The starting design is a 69-residue minibinder that lays its first strand alongside a strand of its target, a DJ-1/PfpI domain-containing protein from Hyphomicrobiales, and rests its helix against a target helix.

Target: MRILLMLIPDVEADIAAGTSMLRLELFAGAYYLFHDRGIEVVLASPAGGSPWMGPASPGRENADVAVLRFRKDGPSREELTDTIRLDQAYAEDFDGALCLGSPGSIWRQEHKSPAASLIADFLVAAKPVAIMPSGLDLMPHGTAEGLLISGDSARTPLLAAHALIGVLDGRENRAASNFNE

Starting design: MDFILNNAKLIAEVVEVGDEVHLDVYEKPENASPNDIEGSERVFEKVYPPGSDAADRAILEAKRFFSEQ

Predicted starting complex, target first:
């Protein structure tokens, strides 16, 4: 199982306002859930390299187990500095995707945002995509056969990761059963 | 909290209302837009009592509607 993790940085206006949609606490839990299950995770961002990520919220900085683990995890921190560009990622290479970050950067860029185009490719290929936080009111049509999962709170990235794994495990089990018959 | 599972045929909404978790599943009319539940028929509803796993249980049940297509 191979999952694309798309990291969409906040726009400059949101950073200046102190409202960060892409924060360490949104990333770390889902990241370790995938890795601890032996799922191959590829990190991507619009420009590649090291995407800007807001610090964990003050109440989460010293209490969130995944955040604390990540701060001590040199290899994983290095991986986060070396993300691929979104234009280097293709839906055919992955079983599903999780997209974290600013929905305005995904959807309101009506000039075919690389993230929105890639999400559409996954959904057309009948592959599940989770998007956190939600932007359903901004999202274009075209979910076709693919499952779109969305949520709007700091708790929902981990729930989305669990749901994504559950859907993908169900597909693998059906495929293996059909092959053996 | 709003947690939504969505495809061409179905929308499932998992919403926290007070201490409870509510699951509603709607069947879309043909050719409906992904975000449009107007004209959709509610085909399942359930309320999960307060608990640390209430959202997880609701999401697990919701995704079964999408896994069996």

Every residue numbered above 100 here belongs to the target, and the rest to the binder. The backbones of Asp2, Ile4 and Asn6 pair with those of Asp152, Ser150 and Leu148. Beside these hydrogen bonds, Phe3, Leu5, Ile59 and Phe66 cover a hydrophobic patch that includes Leu147, Ile149 and Leu159. All structures and binding changes described here are a computational model's predictions, not laboratory observations. Each variant is compared with the current lead, initially the starting design.

Q: What does D2H/F3N do to the binder's first strand?

A: It is predicted to be severely damaging. The variant cannot be placed reliably on the target, so its contacts are unknown. Phe3 normally lies against Met132, Ile149, Thr156, Leu159 and Ala160. A small polar amide probably suits that surface poorly, though His2 may share the blame.

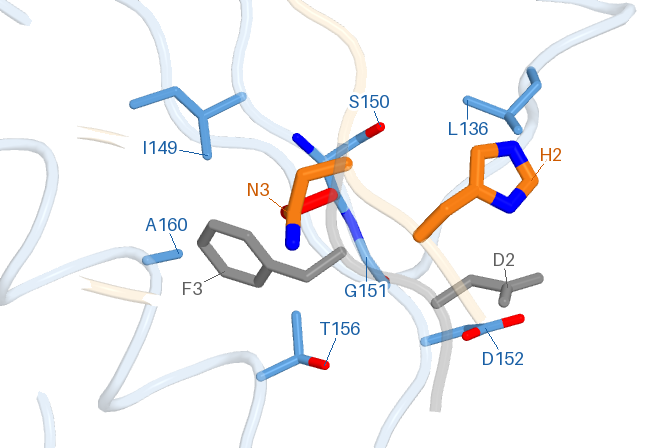
D2H and F3N near target Ile149, Asp152 and Thr156, with old side chains gray, new ones orange and target residues blue. In every panel, a dashed line is a polar contact in that particular model; the text counts only contacts that most of the models share.

Q: What about F3M/F66Y, one swap in the strand and one in the helix?

A: The pair is predicted to be tolerated, leaving the current lead in place. Met3 holds Leu159 and Ala160 but gives up the ring's other contacts, while Ile59 gains Ala163. Tyr66 meets Leu147 as Phe66 does. Keeping position 3 hydrophobic may be enough here.

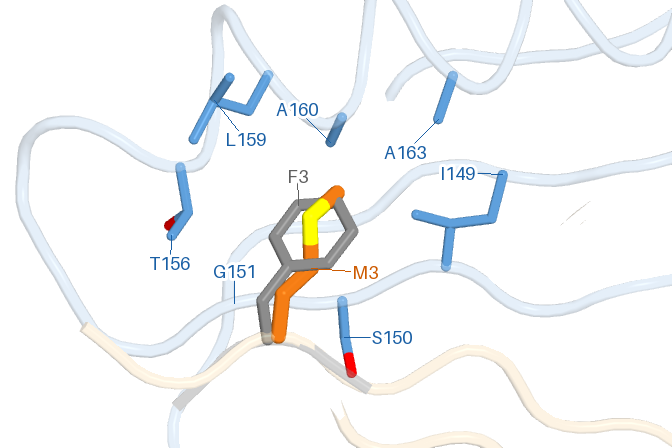
F3M among target Ile149, Thr156, Leu159 and Ala160.

Q: How do two acidic loop swaps, A8D/N35E, fare?

A: They are predicted to be tolerated, with no gain, and are not kept. Asp8 retains the backbone hydrogen bond to Ala144 and also leans on that residue. Glu35 loses Asn35's hydrogen bond and packing with Leu136 and only grazes His141. These loops appear to have some latitude.

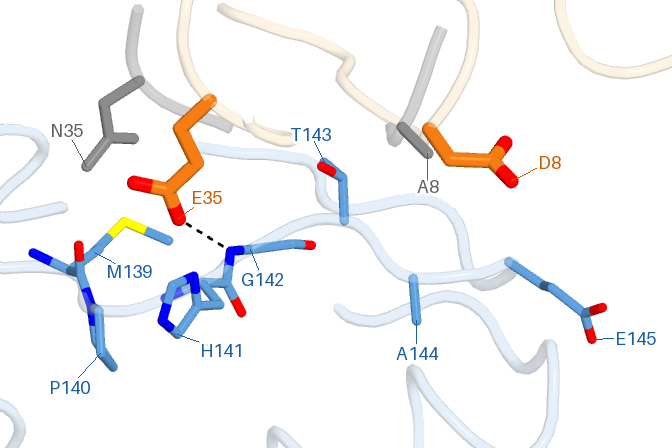
A8D and N35E beside the target stretch from Met139 to Glu145.

Q: Suppose the strand takes two rings, D2Y/L5H?

A: The prediction is severely damaging, and no dependable bound arrangement emerges. Leu5 ordinarily touches Leu147 and Ile149, where a polar imidazole could be costly to bury. The effect of Tyr2, opposite Asp152, cannot be separated from that.

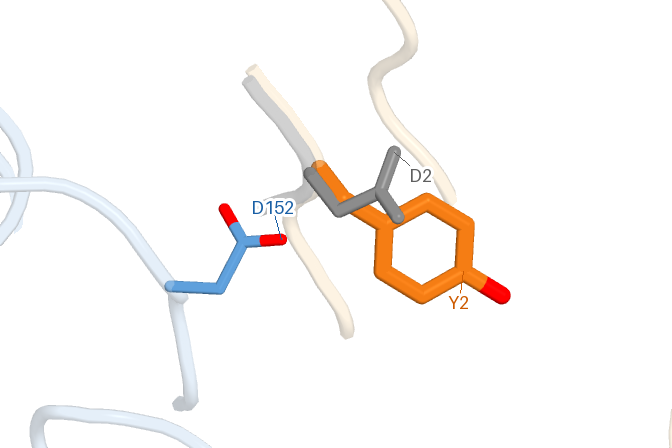
D2Y near target Asp152, with the variant laid onto the earlier design's pose.

Q: What follows from D2R/S67V?

A: This variant is predicted to be strongly advantageous and becomes the current lead. Arg2 keeps the backbone hydrogen bonds to Asp152 while removing a negative charge from beside that acid. In the helix, Ser67 has no lasting partner, whereas Val67 settles against Gly170 and Arg171. Phe66 gains a backbone hydrogen bond to Arg171, although Leu5 loses Leu147. Charge relief and new packing may both contribute.

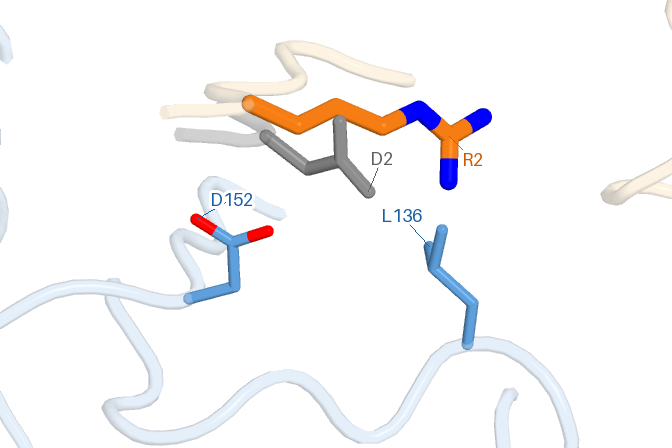
D2R with target Asp152 and Leu136.

Q: With Arg2 and Val67 in place, what does N6S/D56G do?

A: It is predicted to be tolerated, and the current lead stands. Ser6 pairs with Leu148 just as Asn6 does, since that bond uses the backbone. In the helix, both Asp56 and Gly56 merely brush Leu159. Asn35 picks up a hydrogen bond to Asp137 without evident net benefit.

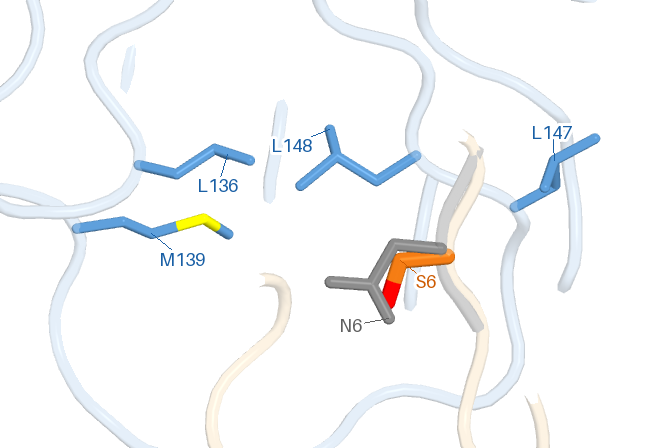
N6S beside target Leu147 and Leu148.

Q: And L5A/N7D, in the strand and the loop after it?

A: Together they are predicted to be severely damaging. Leu5 presses on Ile149, but Ala5 scarcely reaches the target strand, and Met1 loses its contact with Leu159. Asp7 stays against Leu147, as Asn7 does. Underfilling the patch and setting a charge beside it are both plausible costs.

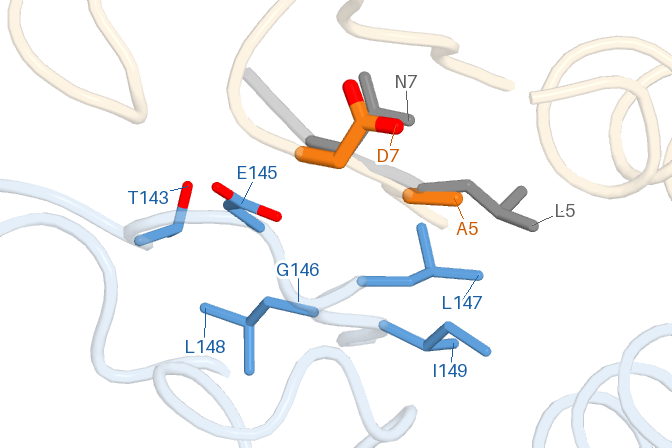
L5A and N7D facing target Glu145, Leu147 and Ile149.

Q: What happens with M1H/N35A, at the binder's N-terminus and in a loop?

A: A severely damaging effect is predicted. Met1 lies across Thr156 and Leu159 on the target helix, whereas His1 sits against Ser153. Ala35 loses both the hydrogen bond and the packing with Leu136. Since the Glu35 variant gives those up without apparent harm, suspicion falls more on position 1.

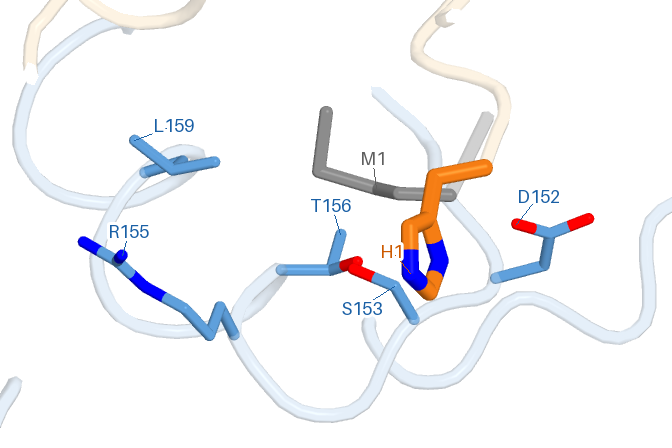
M1H near target Ser153, Thr156 and Leu159.

Q: Where does M1S/D56N leave the design?

A: It is predicted to be damaging. Ser1 abandons Thr156 and Leu159 for fleeting contact with Asp152 and Ser153. Asn56 remains marginal, like the aspartate, skimming Leu159 and His162. Losing methionine's long nonpolar side chain is the likelier cause.

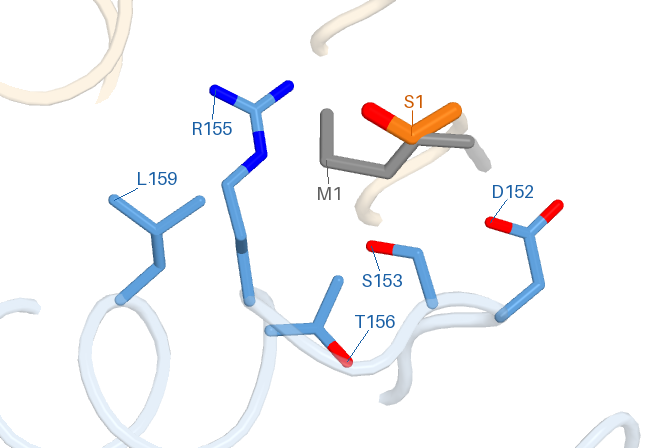
M1S with target Asp152, Ser153, Thr156 and Leu159.

Q: How does the strand respond to F3I/I4P?

A: These swaps are predicted to be severely damaging, with no trustworthy placement on the target. Ile4 pairs its backbone with Ser150, and proline lacks the amide hydrogen used in strand pairing. Ile3 may also fill the site of Phe3, which now extends to Ala163, less well.

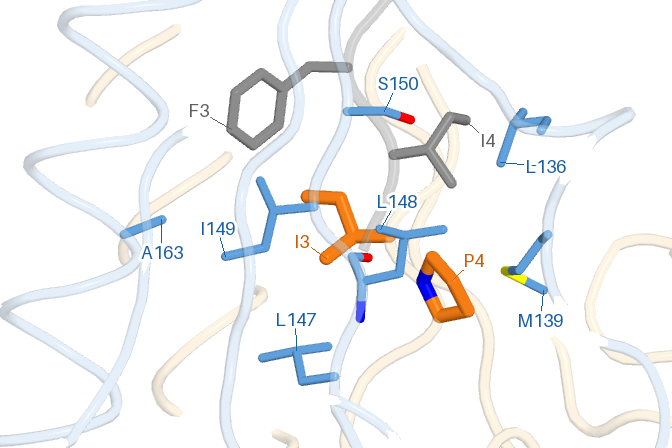
F3I and I4P near target Ile149, Ser150 and Ala163, with the variant laid onto the earlier design's pose.

Q: What of L5I/Q69I, in the strand and at the C-terminus?

A: The variant is predicted to be severely damaging. Ile5 touches Leu147 as well as Ile149, so its contacts do not explain the result. Ile69 grazes Arg174, where Gln69 has no steady partner. Meanwhile Phe66 loses its hydrogen bond to Arg171 and Val67 leaves Gly170, suggesting that the end of the helix is unsettled.

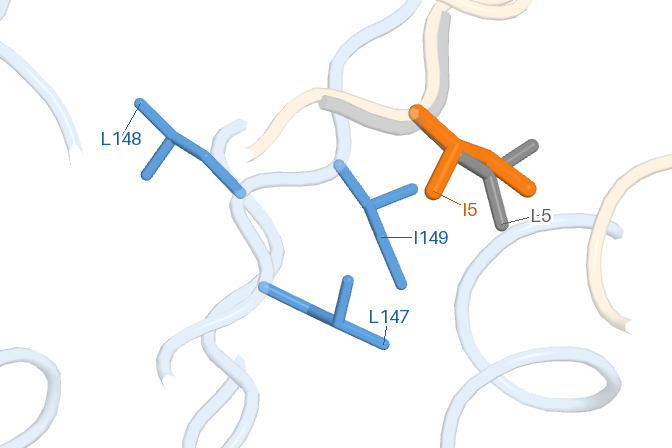
L5I against target Leu147, Leu148 and Ile149.

Q: What if one side chain grows and another shrinks, as in L5F/I59V?

A: This is predicted to be advantageous, and both swaps enter the current lead. Phe5 keeps Ile149 and adds Leu147 and Ala163, bridging the target's strand and helix. Val59, in the binder's helix, retains Leu159, though Val67 loses Arg171. The smaller valine may make room for the ring, but neither swap is tested alone.

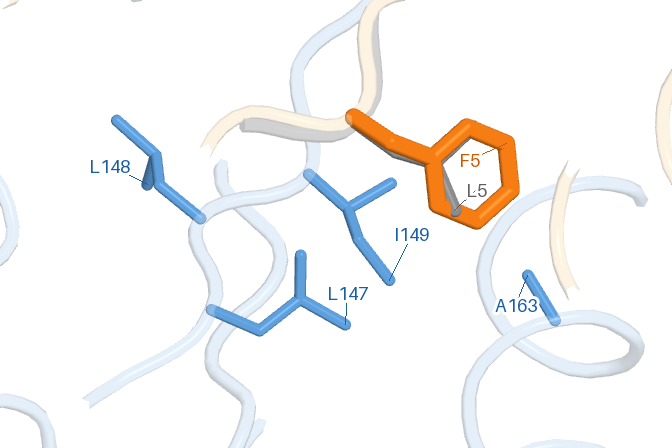
L5F among target Leu147, Ile149 and Ala163.

Q: How does M1V/F5Y compare?

A: It comes out as damaging in the prediction. Tyr5 has the same partners as Phe5, but brings a hydroxyl into nonpolar surroundings. Val1 loses Leu159 and only skims Thr156 and its neighbors. Either could hurt, and hydrophobicity without length may be insufficient at position 1.

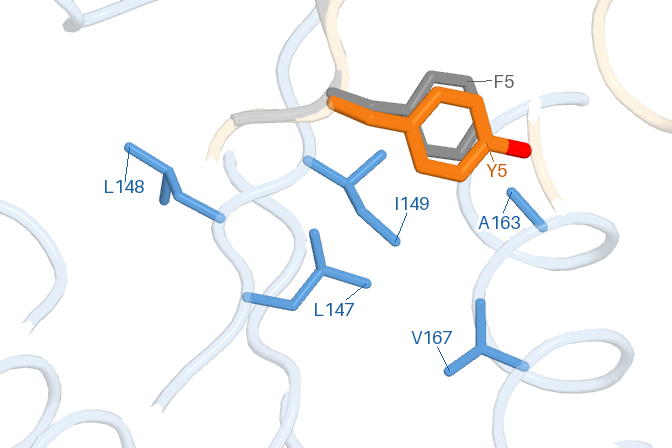
F5Y near target Leu147, Ile149, Ala163 and Val167.

Q: What does R2N/N7V bring?

A: The pair is predicted to be severely damaging. Asn2 preserves the backbone bonds to Asp152, and Val7 still meets Leu147. Elsewhere Asn6 loses Thr143 and Val67 regains Arg171. These modest shifts do not account for so large a drop, though losing a positive charge near Asp152 could contribute.

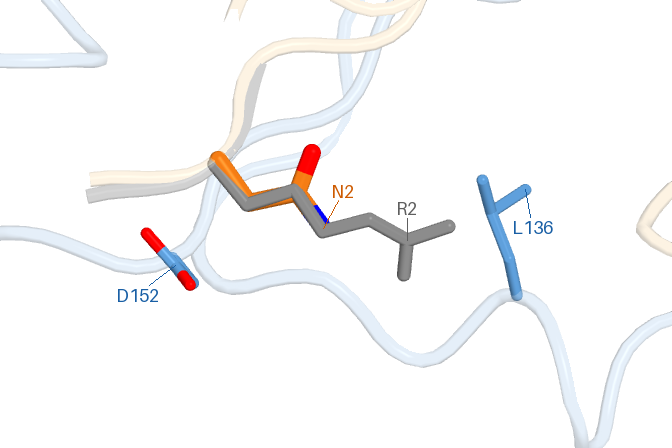
R2N beside target Asp152 and Leu136.

Q: What is expected of M1H/N35F?

A: It is predicted to be severely damaging. Phe35 trades Asn35's hydrogen bond, now to the backbone of Met139, for packing against Leu136, Met139 and Leu148. His1 again leaves Thr156 and Leu159 for Ser153, and Asn6 loses Thr143. His1 fares badly alongside both a small and a large residue at position 35, which implicates it without proving the case.

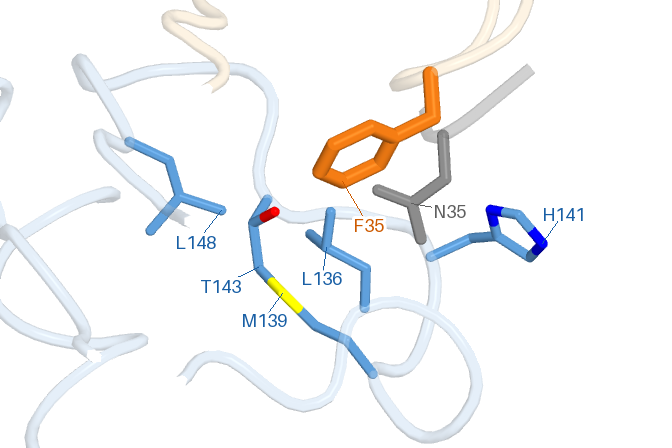
N35F among target Leu136, Met139 and Leu148.

Q: Suppose the positive charge moves to the other end of the chain, with R2A/Q69K?

A: That move is predicted to be damaging. Ala2 keeps the backbone bonds to Asp152, and Lys69 makes only glancing contact with Arg174. The contacts say little, but electrostatics offers a possible reason: a positive charge leaves an acidic neighbor and appears beside a basic one.

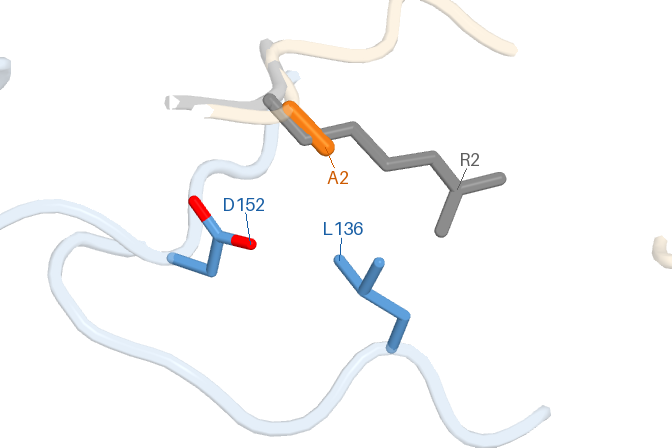
R2A with target Asp152 and Leu136.

Q: What do two leucines, F5L/D56L, do?

A: They are predicted to be advantageous, and the variant becomes the current lead. Leu5 keeps Ile149 but surrenders Leu147 and Ala163. Leu56 nestles against Leu159 and His162, where Asp56 hardly reaches the target, and Val67 regains Arg171. Because position 5 loses contacts, the nonpolar packing at position 56 is the likelier source of the gain, though it is not isolated.

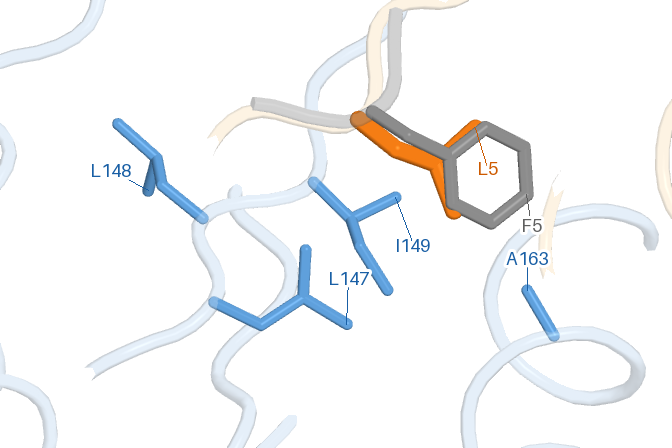
F5L facing target Leu147, Ile149 and Ala163.

That variant is the best of the series. It differs from the start by D2R/D56L/I59V/S67V, a combination predicted to be strongly advantageous, and its interface is modelled with confidence.

Final design: MRFILNNAKLIAEVVEVGDEVHLDVYEKPENASPNDIEGSERVFEKVYPPGSDAALRAVLEAKRFFVEQ

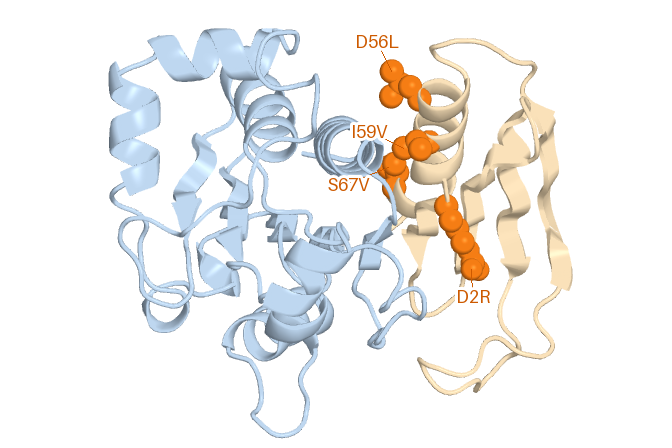
The whole final complex, with the target pale blue, the binder pale orange and the side chains that differ from the start as orange spheres.

The predictions favor a binder that pairs its backbone with target Asp152, Ser150 and Leu148 through positions 2, 4 and 6, then covers the adjoining hydrophobic surface. That cover comes from a long methionine at position 1, phenylalanine or methionine at 3, and leucine or phenylalanine at 5. Arginine is the preferred residue at position 2, beside Asp152. Along the binder's helix, the favored designs set nonpolar side chains at 56 and 59 against Leu159, an aromatic ring at 66 against Leu147, and valine at 67 against Gly170 and Arg171. The side chains at 6 and 8 seem more forgiving.

Since every swap comes with a partner, these preferences remain inferences. They argue against proline in the pairing strand, polar residues at 3 or 5, a small or beta-branched residue at 5, and a negative charge next to Asp152. They also advise caution in replacing Met1, Asn7 or Gln69, since every variant that does so is predicted to be damaging.